# Editing a nanobody against UPF0303 protein CSO01_08840

## The starting design

The starting design is a 125-residue nanobody (VHH) modelled against UPF0303 protein CSO01_08840 from Actinomycetes.

Target sequence: MGRTGTAIEPAPVPVAAPAALPATSPPRARHGRPCHDALMSTAHLAEQIAHVEQQEHDLLFRRFTHDDAWQLGCMLVELATERALPVTIDVRRGRQQVFHAARPGTVPDNDRWIERKVRVVERFDASSYLVGLRLHHAGTSLKKFGLPAQEYAAAGGAFPVRIEDAGLVGVVTVSGLSQADDHALVVEAIRAFLA

Starting nanobody: QVQLVESGGGSVQAGGSLRLSCAASGNTSRLFAMGWFRQGPGKEREGVASIIPKLDKTYYTDSVKGRFTISQDNAKNTIYLQMNSLKPEDTAMYFCAGKVNYSLKKLAAEVYDYWGRGTQVTVSS

Predicted structure:
């Protein structure tokens, strides 16, 4: 059921659904629903993984200054404002938060989601969406790596800033939509920035 | 740091057309947005059109919608203003401007950081 991996958003207060709406409990979770969509086939997951891997291979920066990070954050704010998206946007250069903006409709918990997604990118050197897809495909979870859910979220929305031949130098993160939509918004802004 | 040079101004009869160009040079990667402003005799400078080049998003003041079009050539760091169906009230000095920071104000002169010297547009009746 790929409609919403939404997870996470923002108002999960009453629900304790991490990205897990995701995949993890799937299973079984096919109880009581039109299951086909609740389960993602192995071939479909492999295809999604390859697609996101290609994104990460193609979207490389030549440089990433403070001004670059600020401009990228501003581009995300413009997109969010024009579309009335309730997102919090965060851009990091190294370990420095260069840009952070919470748009109307978000709550302080979005800041915690951002930290949890950023930690996944920093730990695994991959977007938080890609890590989530890989864990799902492998039938495992961050818990098996000793990584507590309070600190890590393998849910889309955080994307690595990599400089060709130099590796990971920053992270661009959005929180507030479904995980697929958070990821897609970040990718859209990065493609526009790099074009 | 950034230089903006306008060209394309001139005189034209009402109903005619002109195309303005603005070439940006220097540290242009810092520019978040660019725009066209105009100032008529004895009037305050007002926004006409602006563009966020990396997002290809455009904005216009109401009095020029449908008649003026802002566009860009990213390879040349240049923006254009195609002005059609010109009216005598369009007569003004036209300025190119560049903005480093985000702002909700798309056409307010006070949020623009860099300015060209202007090019005169005169529309006779």
């Amino acid at each position: 059921m790929g409609r919403t991996g939404t997870a996470i958003e923002p108002a999960p207060v009453p629900v304790a659904a991490p990205a897990a709406l995701p995949a993890t409990s799937p299973p079984r979770a096919r109880h009581g629903r039109p299951c086909h969509d609740a389960l993602m086939s192995t071939a479909h997951l492999a295809e999604q993984i390859a697609h996101v891997e290609q994104q990460e291979h193609d979207l490389l920066f030549r440089r990433f200054t403070h001004d670059d990070a600020w401009q990228l954050g501003c581009m995300l704010v413009e997109l969010a404002t024009e579309r009335a998206l309730p997102v919090t946007i965060d851009v990091r250069r190294g370990r420095q938060q260069v840009f952070h903006a919470a748009r109307p409709g978000t709550v302080p918990d979005n800041d915690r989601w951002i930290e949890r997604k950023v930690r996944v990118v920093e730990r695994f050197d991959a977007s938080s969406y890609l890590v989530g897809l890989r864990l799902h495909h492998a039938g495992t979870s961050l818990k098996k790596f000793g990584l507590p859910a309070q600190e890590y979220a393998a849910a889309g929305g955080a994307f690595p800033v990599r400089i060709e031949d130099a590796g990971l130098v920053g992270v661009v993160t959005v929180s507030g939509l479904s995980q697929a939509d958070d990821h897609a918004l970040v990718v859209e802004a990065i493609r526009a920035f790099l074009a | 740091q950034v230089q903006l040079v306008e060209s394309g101004g001139g005189s034209v009869q009402a109903g005619g057309s002109l195309r303005l160009s603005c070439a940006a040079s220097g540290n242009t990667s810092r520019l978040f947005a660019m725009g066209w402003f105009r100032q008529g005799p004895g009037k305050e400078r007002e926004g006409v059109a602006s563009i966020i080049p990396k997002l290809d998003k455009t904005y216009y003041t109401d009095s020029v919608k449908g008649r003026f079009t802002i566009s860009q050539d990213n390879a040349k760091n240049t923006i254009y203003l195609q002005m059609n169906s010109l009216k005598p009230e369009d007569t003004a000095m036209y300025f190119c401007a560049g903005k480093v920071n985000y702002s909700l104000k798309k056409l307010a002169a006070e949020v623009y950081d860099y300015w060209g010297r202007g090019t005169q547009v005169t529309v006779s009746s």

All structures and binding changes described here are computed predictions, not laboratory measurements. Numbering is sequential along each chain and follows no antibody scheme.

The nanobody sits on the target's helical stretch from Asp67 to Glu82. In CDR1, Arg30 pairs with target Asp67, and Phe32 rests on Cys74 and Met75. CDR2 covers target Met75, Glu78, Leu79 and Glu82 and reaches Phe193, while CDR3 meets Trp70, Cys74, Val77 and Glu78. Each design edits the current lead, initially this nanobody, and is compared with it.

## p.Arg30Asn + p.Asn101Phe

Arg30 in CDR1 forms a salt bridge with target Asp67, and Asn101 in CDR3 hydrogen-bonds to target Trp70. Replacing both is predicted to diminish binding. Asn30 only grazes Asp67 and Phe101 finds no stable partner, so either lost polar contact could be responsible.

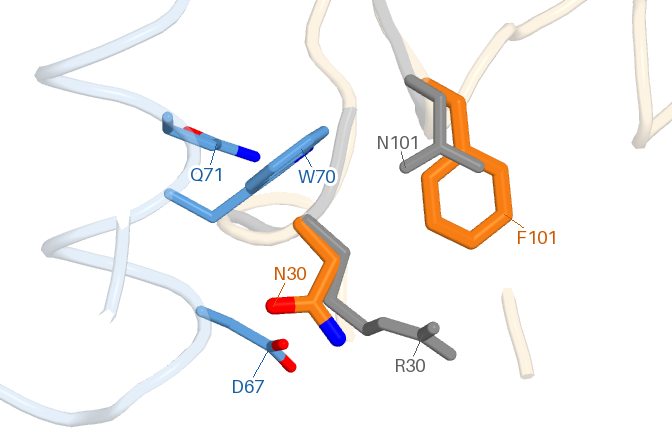
Edits p.Arg30Asn + p.Asn101Phe near target Asp67, Trp70 and Gln71, with old side chains gray, new ones orange and target residues blue. These views use one predicted model apiece and draw its polar contacts as dashes; a bond that most other predictions lack is treated as absent in the text.

## p.Leu55Gln + p.Tyr102Glu

Leu55 in CDR2 lies against target Met75, Glu78 and Leu79. Tyr102 in CDR3 covers target Cys74, Val77 and Glu78, hydrogen-bonding to the last. This design scores far below the current lead and cannot be placed reliably. Both edits put polar groups on a largely nonpolar surface, and Glu102 may also repel Glu78.

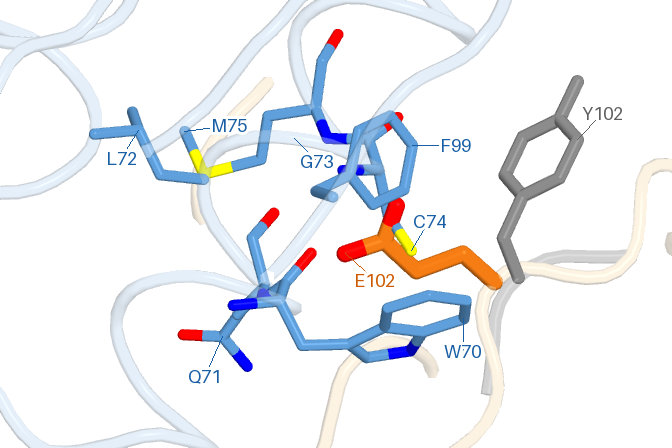
Edit p.Tyr102Glu, overlaid on the earlier pose, near target Trp70, Cys74 and Met75.

## p.Ile52Leu + p.Tyr102Lys

Ile52 in CDR2 touches target Glu78, which the Tyr102 ring also contacts. With leucine and lysine in their places, the modelled interaction gets much weaker. No trustworthy pose emerges. Lysine may be a poor substitute for a flat ring, although the change at 52 could contribute.

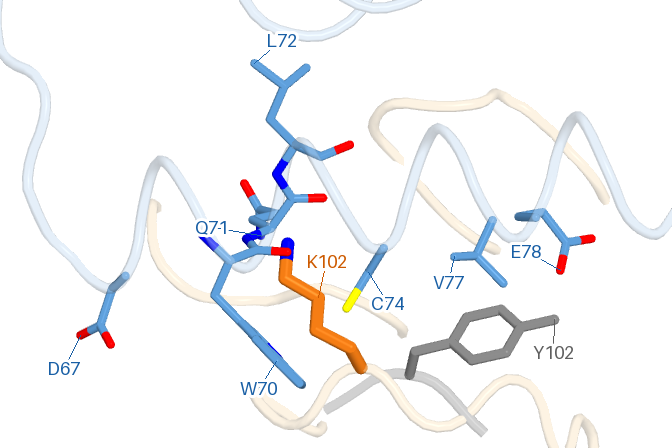
Edit p.Tyr102Lys, overlaid on the earlier pose, near target Cys74, Val77 and Glu78.

## p.Tyr102Leu + p.Lys106Arg

These CDR3 edits replace the hydrogen-bonding Tyr102 and Lys106, which forms a salt bridge with target Glu78. The pair is computed to be unfavorable. Arg106 keeps the bridge, while Leu102 contacts target Trp70, Cys74, Val77 and Phe99 but leaves Glu78. Nonpolar bulk alone may be insufficient at 102, though neither edit is isolated.

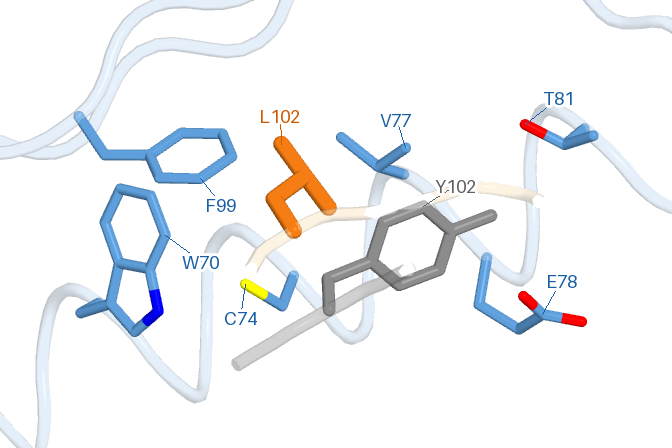
Edit p.Tyr102Leu among target Trp70, Cys74, Val77, Glu78 and Phe99.

## p.Arg30Ile + p.Val100Pro

Arg30 pairs with target Asp67, whereas Val100 in CDR3 has no consistent target contact. The edits are predicted to boost binding, and this design becomes the current lead. Ile30 rests on Asp67, with a backbone hydrogen bond to target Gln71, and Pro100 makes backbone hydrogen bonds to target Trp70 and Gln71. Binder Asn101 now packs against Trp70, and Tyr102 shifts its hydrogen bond from target Glu78 to Thr81. Proline may steady the loop, but the credit belongs to the pair.

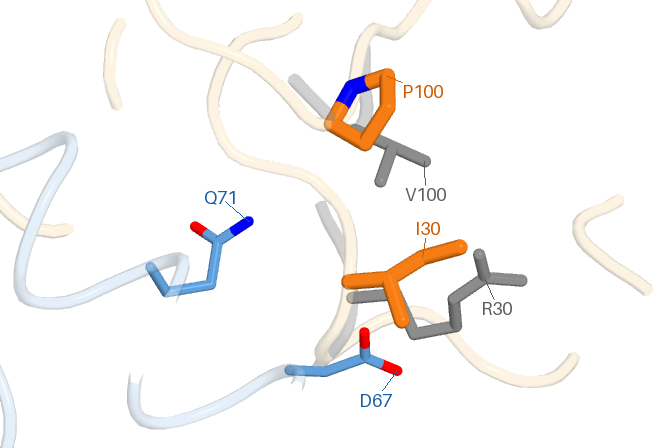
Edits p.Arg30Ile + p.Val100Pro beside target Asp67 and Gln71.

## p.Ser29Asn + p.Leu104Glu

Ser29 in CDR1 hydrogen-bonds to Arg63 in a target loop, and Leu104 in CDR3 brushes target Thr81. The design scores above the current lead and replaces it. Asn29 lies against Arg63, Glu104 has no lasting contact, and binder Phe32 and Asn101 lose their packing on target Gln71 and Trp70, respectively. These contacts do not explain the gain.

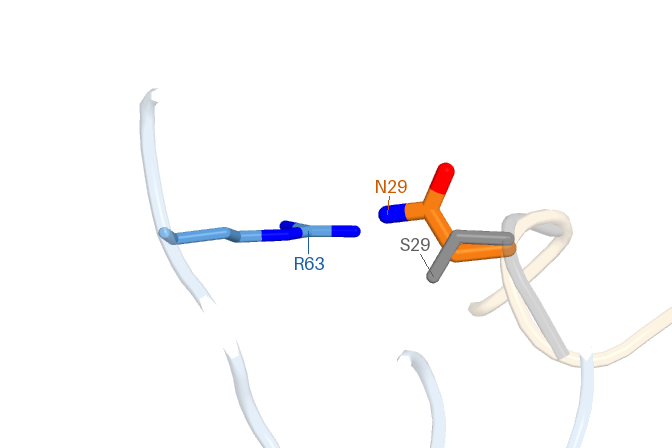
Edit p.Ser29Asn beside target Arg63.

## p.Tyr102Arg + p.Lys106Arg

Tyr102 now spans target Cys74, Val77, Glu78 and Thr81, while Lys106 still pairs with Glu78. With arginine at both positions, the nanobody is predicted to bind much more weakly. Its placement is uncertain, and added positive charge near Glu78 seems not to compensate for the lost ring.

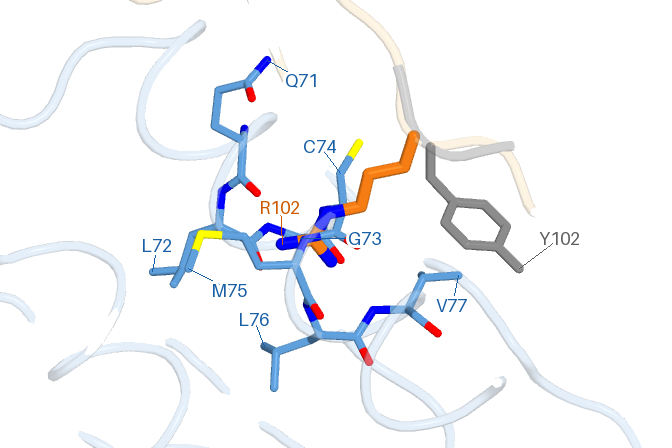
Edit p.Tyr102Arg, overlaid on the earlier pose, near target Cys74, Met75 and Val77.

## p.Leu55Ile

Leu55, which sits against target Met75, Glu78 and Leu79, becomes its isomer. This single edit is computed to be strongly unfavorable and leaves no dependable pose. Since hydrophobicity is similar, shape probably matters: isoleucine branches closer to the backbone.

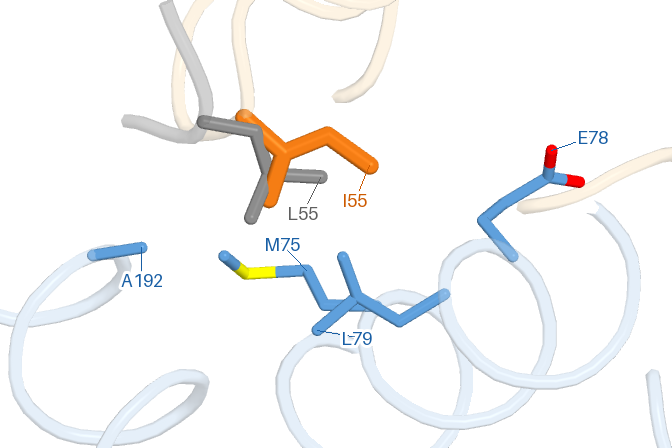
Edit p.Leu55Ile near target Met75, Glu78, Leu79 and Ala192.

## p.Tyr59Asn + p.Tyr102Ser

Tyr59 in CDR2 hydrogen-bonds to target Glu78, and Tyr102 to target Thr81. Shrinking both is predicted to diminish binding sharply. Asn59 loses steady contact, and Ser102 touches Cys74 and bonds to Glu78 but misses Val77 and Thr81. Binder Lys57 gains a salt bridge with Glu78 and Phe32 regains target Gln71, apparently too little to offset the missing rings.

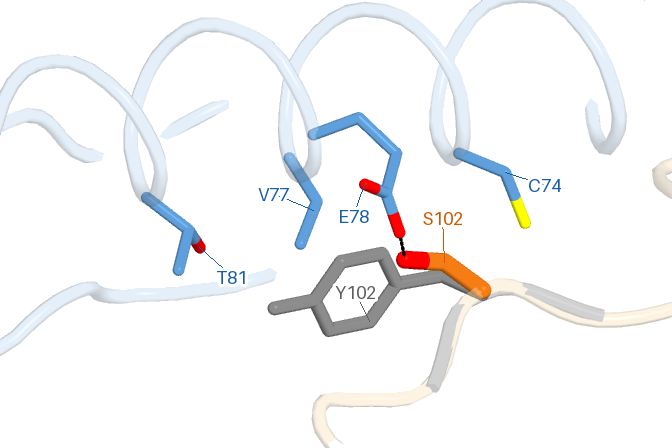
Edit p.Tyr102Ser near target Cys74, Val77, Glu78 and Thr81.

## p.Tyr102Trp

Here the tyrosine covering target Cys74, Val77, Glu78 and Thr81 becomes tryptophan. The modelled interaction gets stronger, making this the current lead. Trp102 covers the same residues and hydrogen-bonds to Glu78 instead of Thr81. The larger ring probably fills the helix face better while still offering a hydrogen-bond donor.

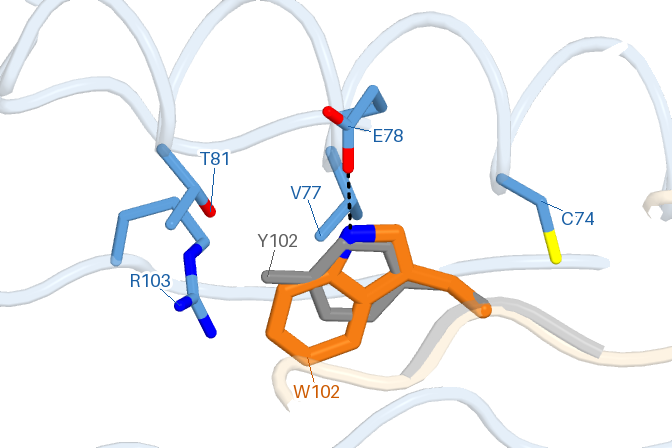
Edit p.Tyr102Trp near target Cys74, Val77, Glu78, Thr81 and Arg103.

## p.Ile30Asn

Ile30 touches target Asp67 and bonds through its backbone to Gln71. Asparagine scores about level with the current lead, which is retained. Asn30 only skims both residues, while binder Asn29 gains a hydrogen bond to target Arg63. This tolerance suggests that p.Asn101Phe was the costlier edit in the first design, although the background differs.

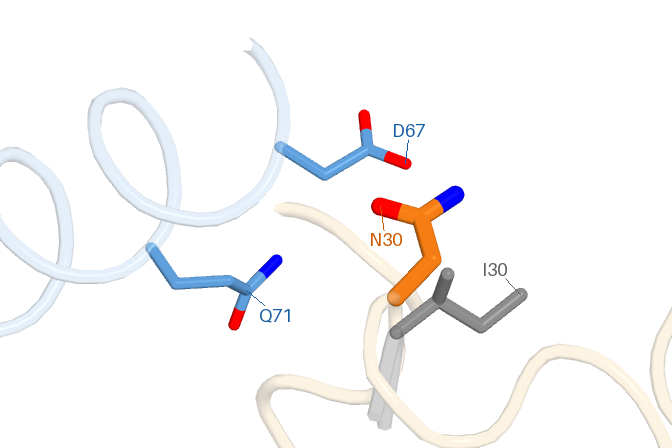
Edit p.Ile30Asn beside target Asp67 and Gln71.

## p.Leu55Gln

Leu55, against target Met75, Glu78 and Leu79, now becomes glutamine with no accompanying edit. The design scores far below the current lead. Gln55 touches Met75 and Glu78 and hydrogen-bonds to the Met75 backbone, but loses Leu79. Together with the isoleucine result, this suggests that the site needs both leucine's shape and its nonpolar character.

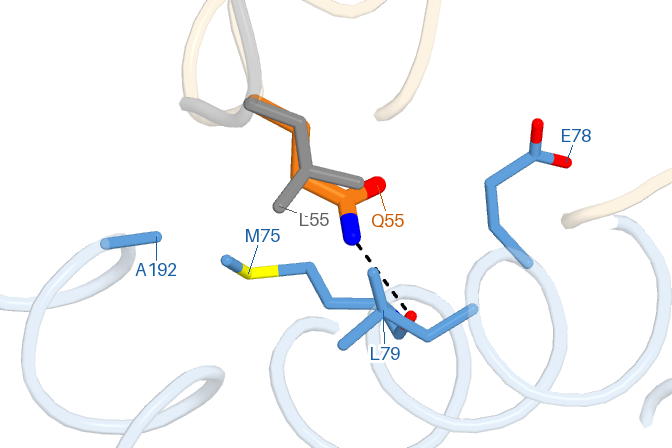
Edit p.Leu55Gln near target Met75, Glu78, Leu79 and Ala192.

## p.Asn29Gln + p.Phe32Val

In CDR1, Asn29 contacts target Arg63, and Phe32 covers target Cys74 and Met75. The edited nanobody is predicted to bind far more weakly. Gln29 scarcely reaches Arg63, Val32 merely brushes target Gln71, and binder Ile30 loses its backbone bond to Gln71. Uncovering the sulfur-containing side chains is a plausible cause, though p.Phe32Val is not tested alone.

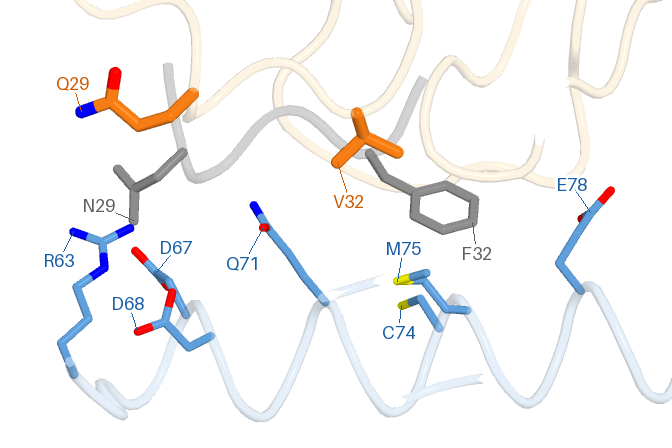
Edits p.Asn29Gln + p.Phe32Val near target Arg63, Gln71, Cys74 and Met75.

## p.Lys54Glu

Lys54 in CDR2 lies along target Met75 and Phe193 and hydrogen-bonds to the Phe193 backbone. Reversing its charge is computed to be highly unfavorable. Glu54 retains only Met75, probably because a carboxylate cannot donate the hydrogen bond and is ill suited to the carbonyls at a helix end.

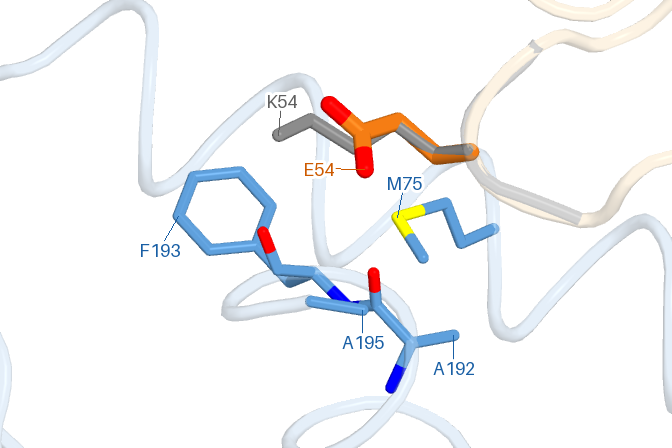
Edit p.Lys54Glu near target Met75, Ala192, Phe193 and Ala195.

## p.Asn29Arg + p.Tyr59His

Asn29 rests on target Arg63, and Tyr59 hydrogen-bonds to target Glu78. Predicted binding is essentially unchanged, so the current lead stays. Arg29 gains a salt bridge with target Asp68 but sits against the like-charged Arg63, and His59 hardly touches Glu78. Gains and losses may cancel, or both positions may be tolerant.

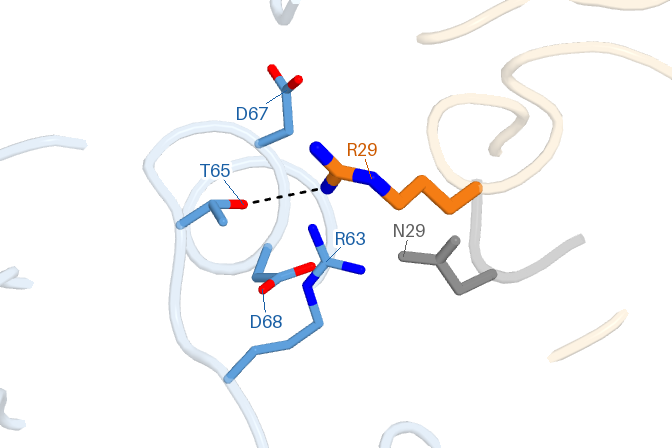
Edit p.Asn29Arg near target Arg63, Thr65, Asp67 and Asp68.

## p.Ile30Arg

Ile30, in contact with target Asp67 and Gln71, reverts to the starting arginine. The design scores about the same as the current lead and is not carried forward. Arg30 restores the Asp67 salt bridge and keeps the backbone bond to Gln71. The position's indifference suggests that proline drove the earlier gain from p.Arg30Ile + p.Val100Pro.

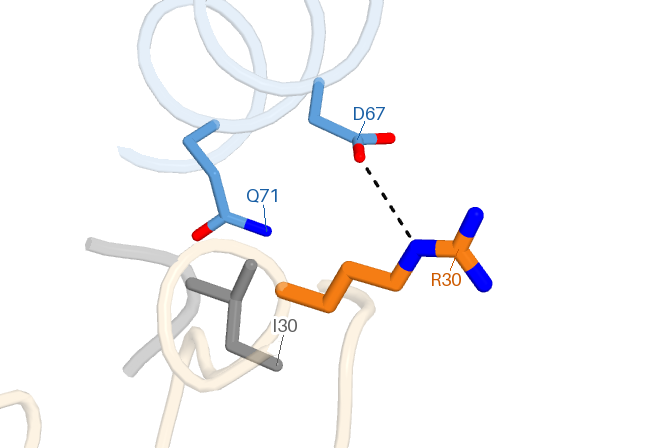
Edit p.Ile30Arg beside target Asp67 and Gln71.

## p.Pro100Val + p.Trp102Tyr

Pro100 bonds through its backbone to target Gln71, and Trp102 spans target Cys74 to Thr81. When both revert, the modelled interaction gets much weaker. Val100 keeps the backbone bond, Tyr102 trades the Glu78 hydrogen bond for one to Thr81 but no longer packs there, and binder Glu104 now touches Thr81. Losing tryptophan probably accounts for part of the drop, and a looser loop may add to it.

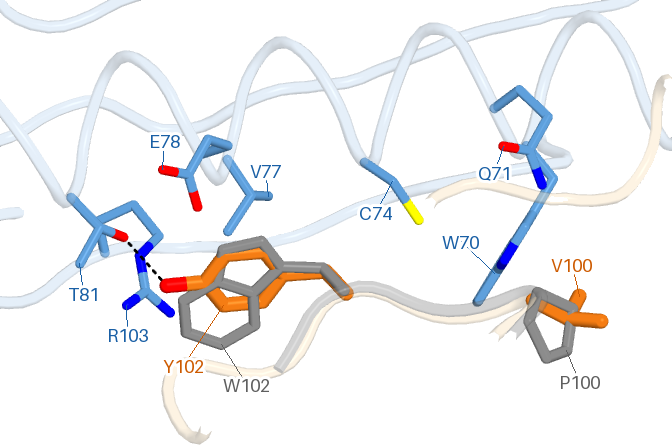
Edits p.Pro100Val + p.Trp102Tyr near target Trp70, Gln71, Cys74, Val77, Glu78 and Thr81.

## The final design and what the target favors

The best design carries p.Ser29Asn + p.Arg30Ile + p.Val100Pro + p.Tyr102Trp + p.Leu104Glu. It is predicted to bind far more tightly than the start, with a confidently modelled interface.

Final nanobody: QVQLVESGGGSVQAGGSLRLSCAASGNTNILFAMGWFRQGPGKEREGVASIIPKLDKTYYTDSVKGRFTISQDNAKNTIYLQMNSLKPEDTAMYFCAGKPNWSEKKLAAEVYDYWGRGTQVTVSS

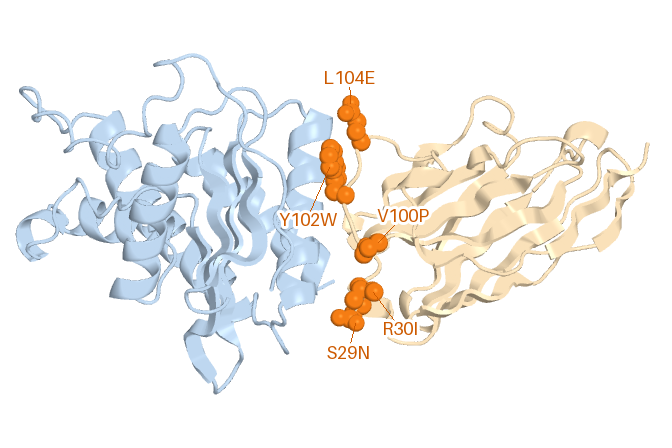
The final complex, with the target pale blue, the binder pale orange and side chains that differ from the start as orange spheres.

The predictions favor close nonpolar coverage of the target helix, edged with polar contacts. Binder position 102 does best with tryptophan, which spans target Cys74, Val77, Glu78 and Thr81. Position 55 favors leucine against target Met75 and Leu79, and position 54 a lysine reaching the target's Phe193 backbone. With less direct support, the predictions also favor Phe32 over target Cys74 and Met75, Pro100 beside Gln71 and Asn101 bonded to Trp70. Binder Tyr59 and Lys106 supply polar partners for target Glu78, and Lys57 pairs with Glu82.

Binder position 30 accepts isoleucine, asparagine or arginine, and positions 29 and 59 may allow some variation. The changes to avoid, on these predictions, are isoleucine or glutamine at 55, glutamate at 54 and, judging from paired edits, a small side chain at 32, phenylalanine at 101 or a nonaromatic residue at 102.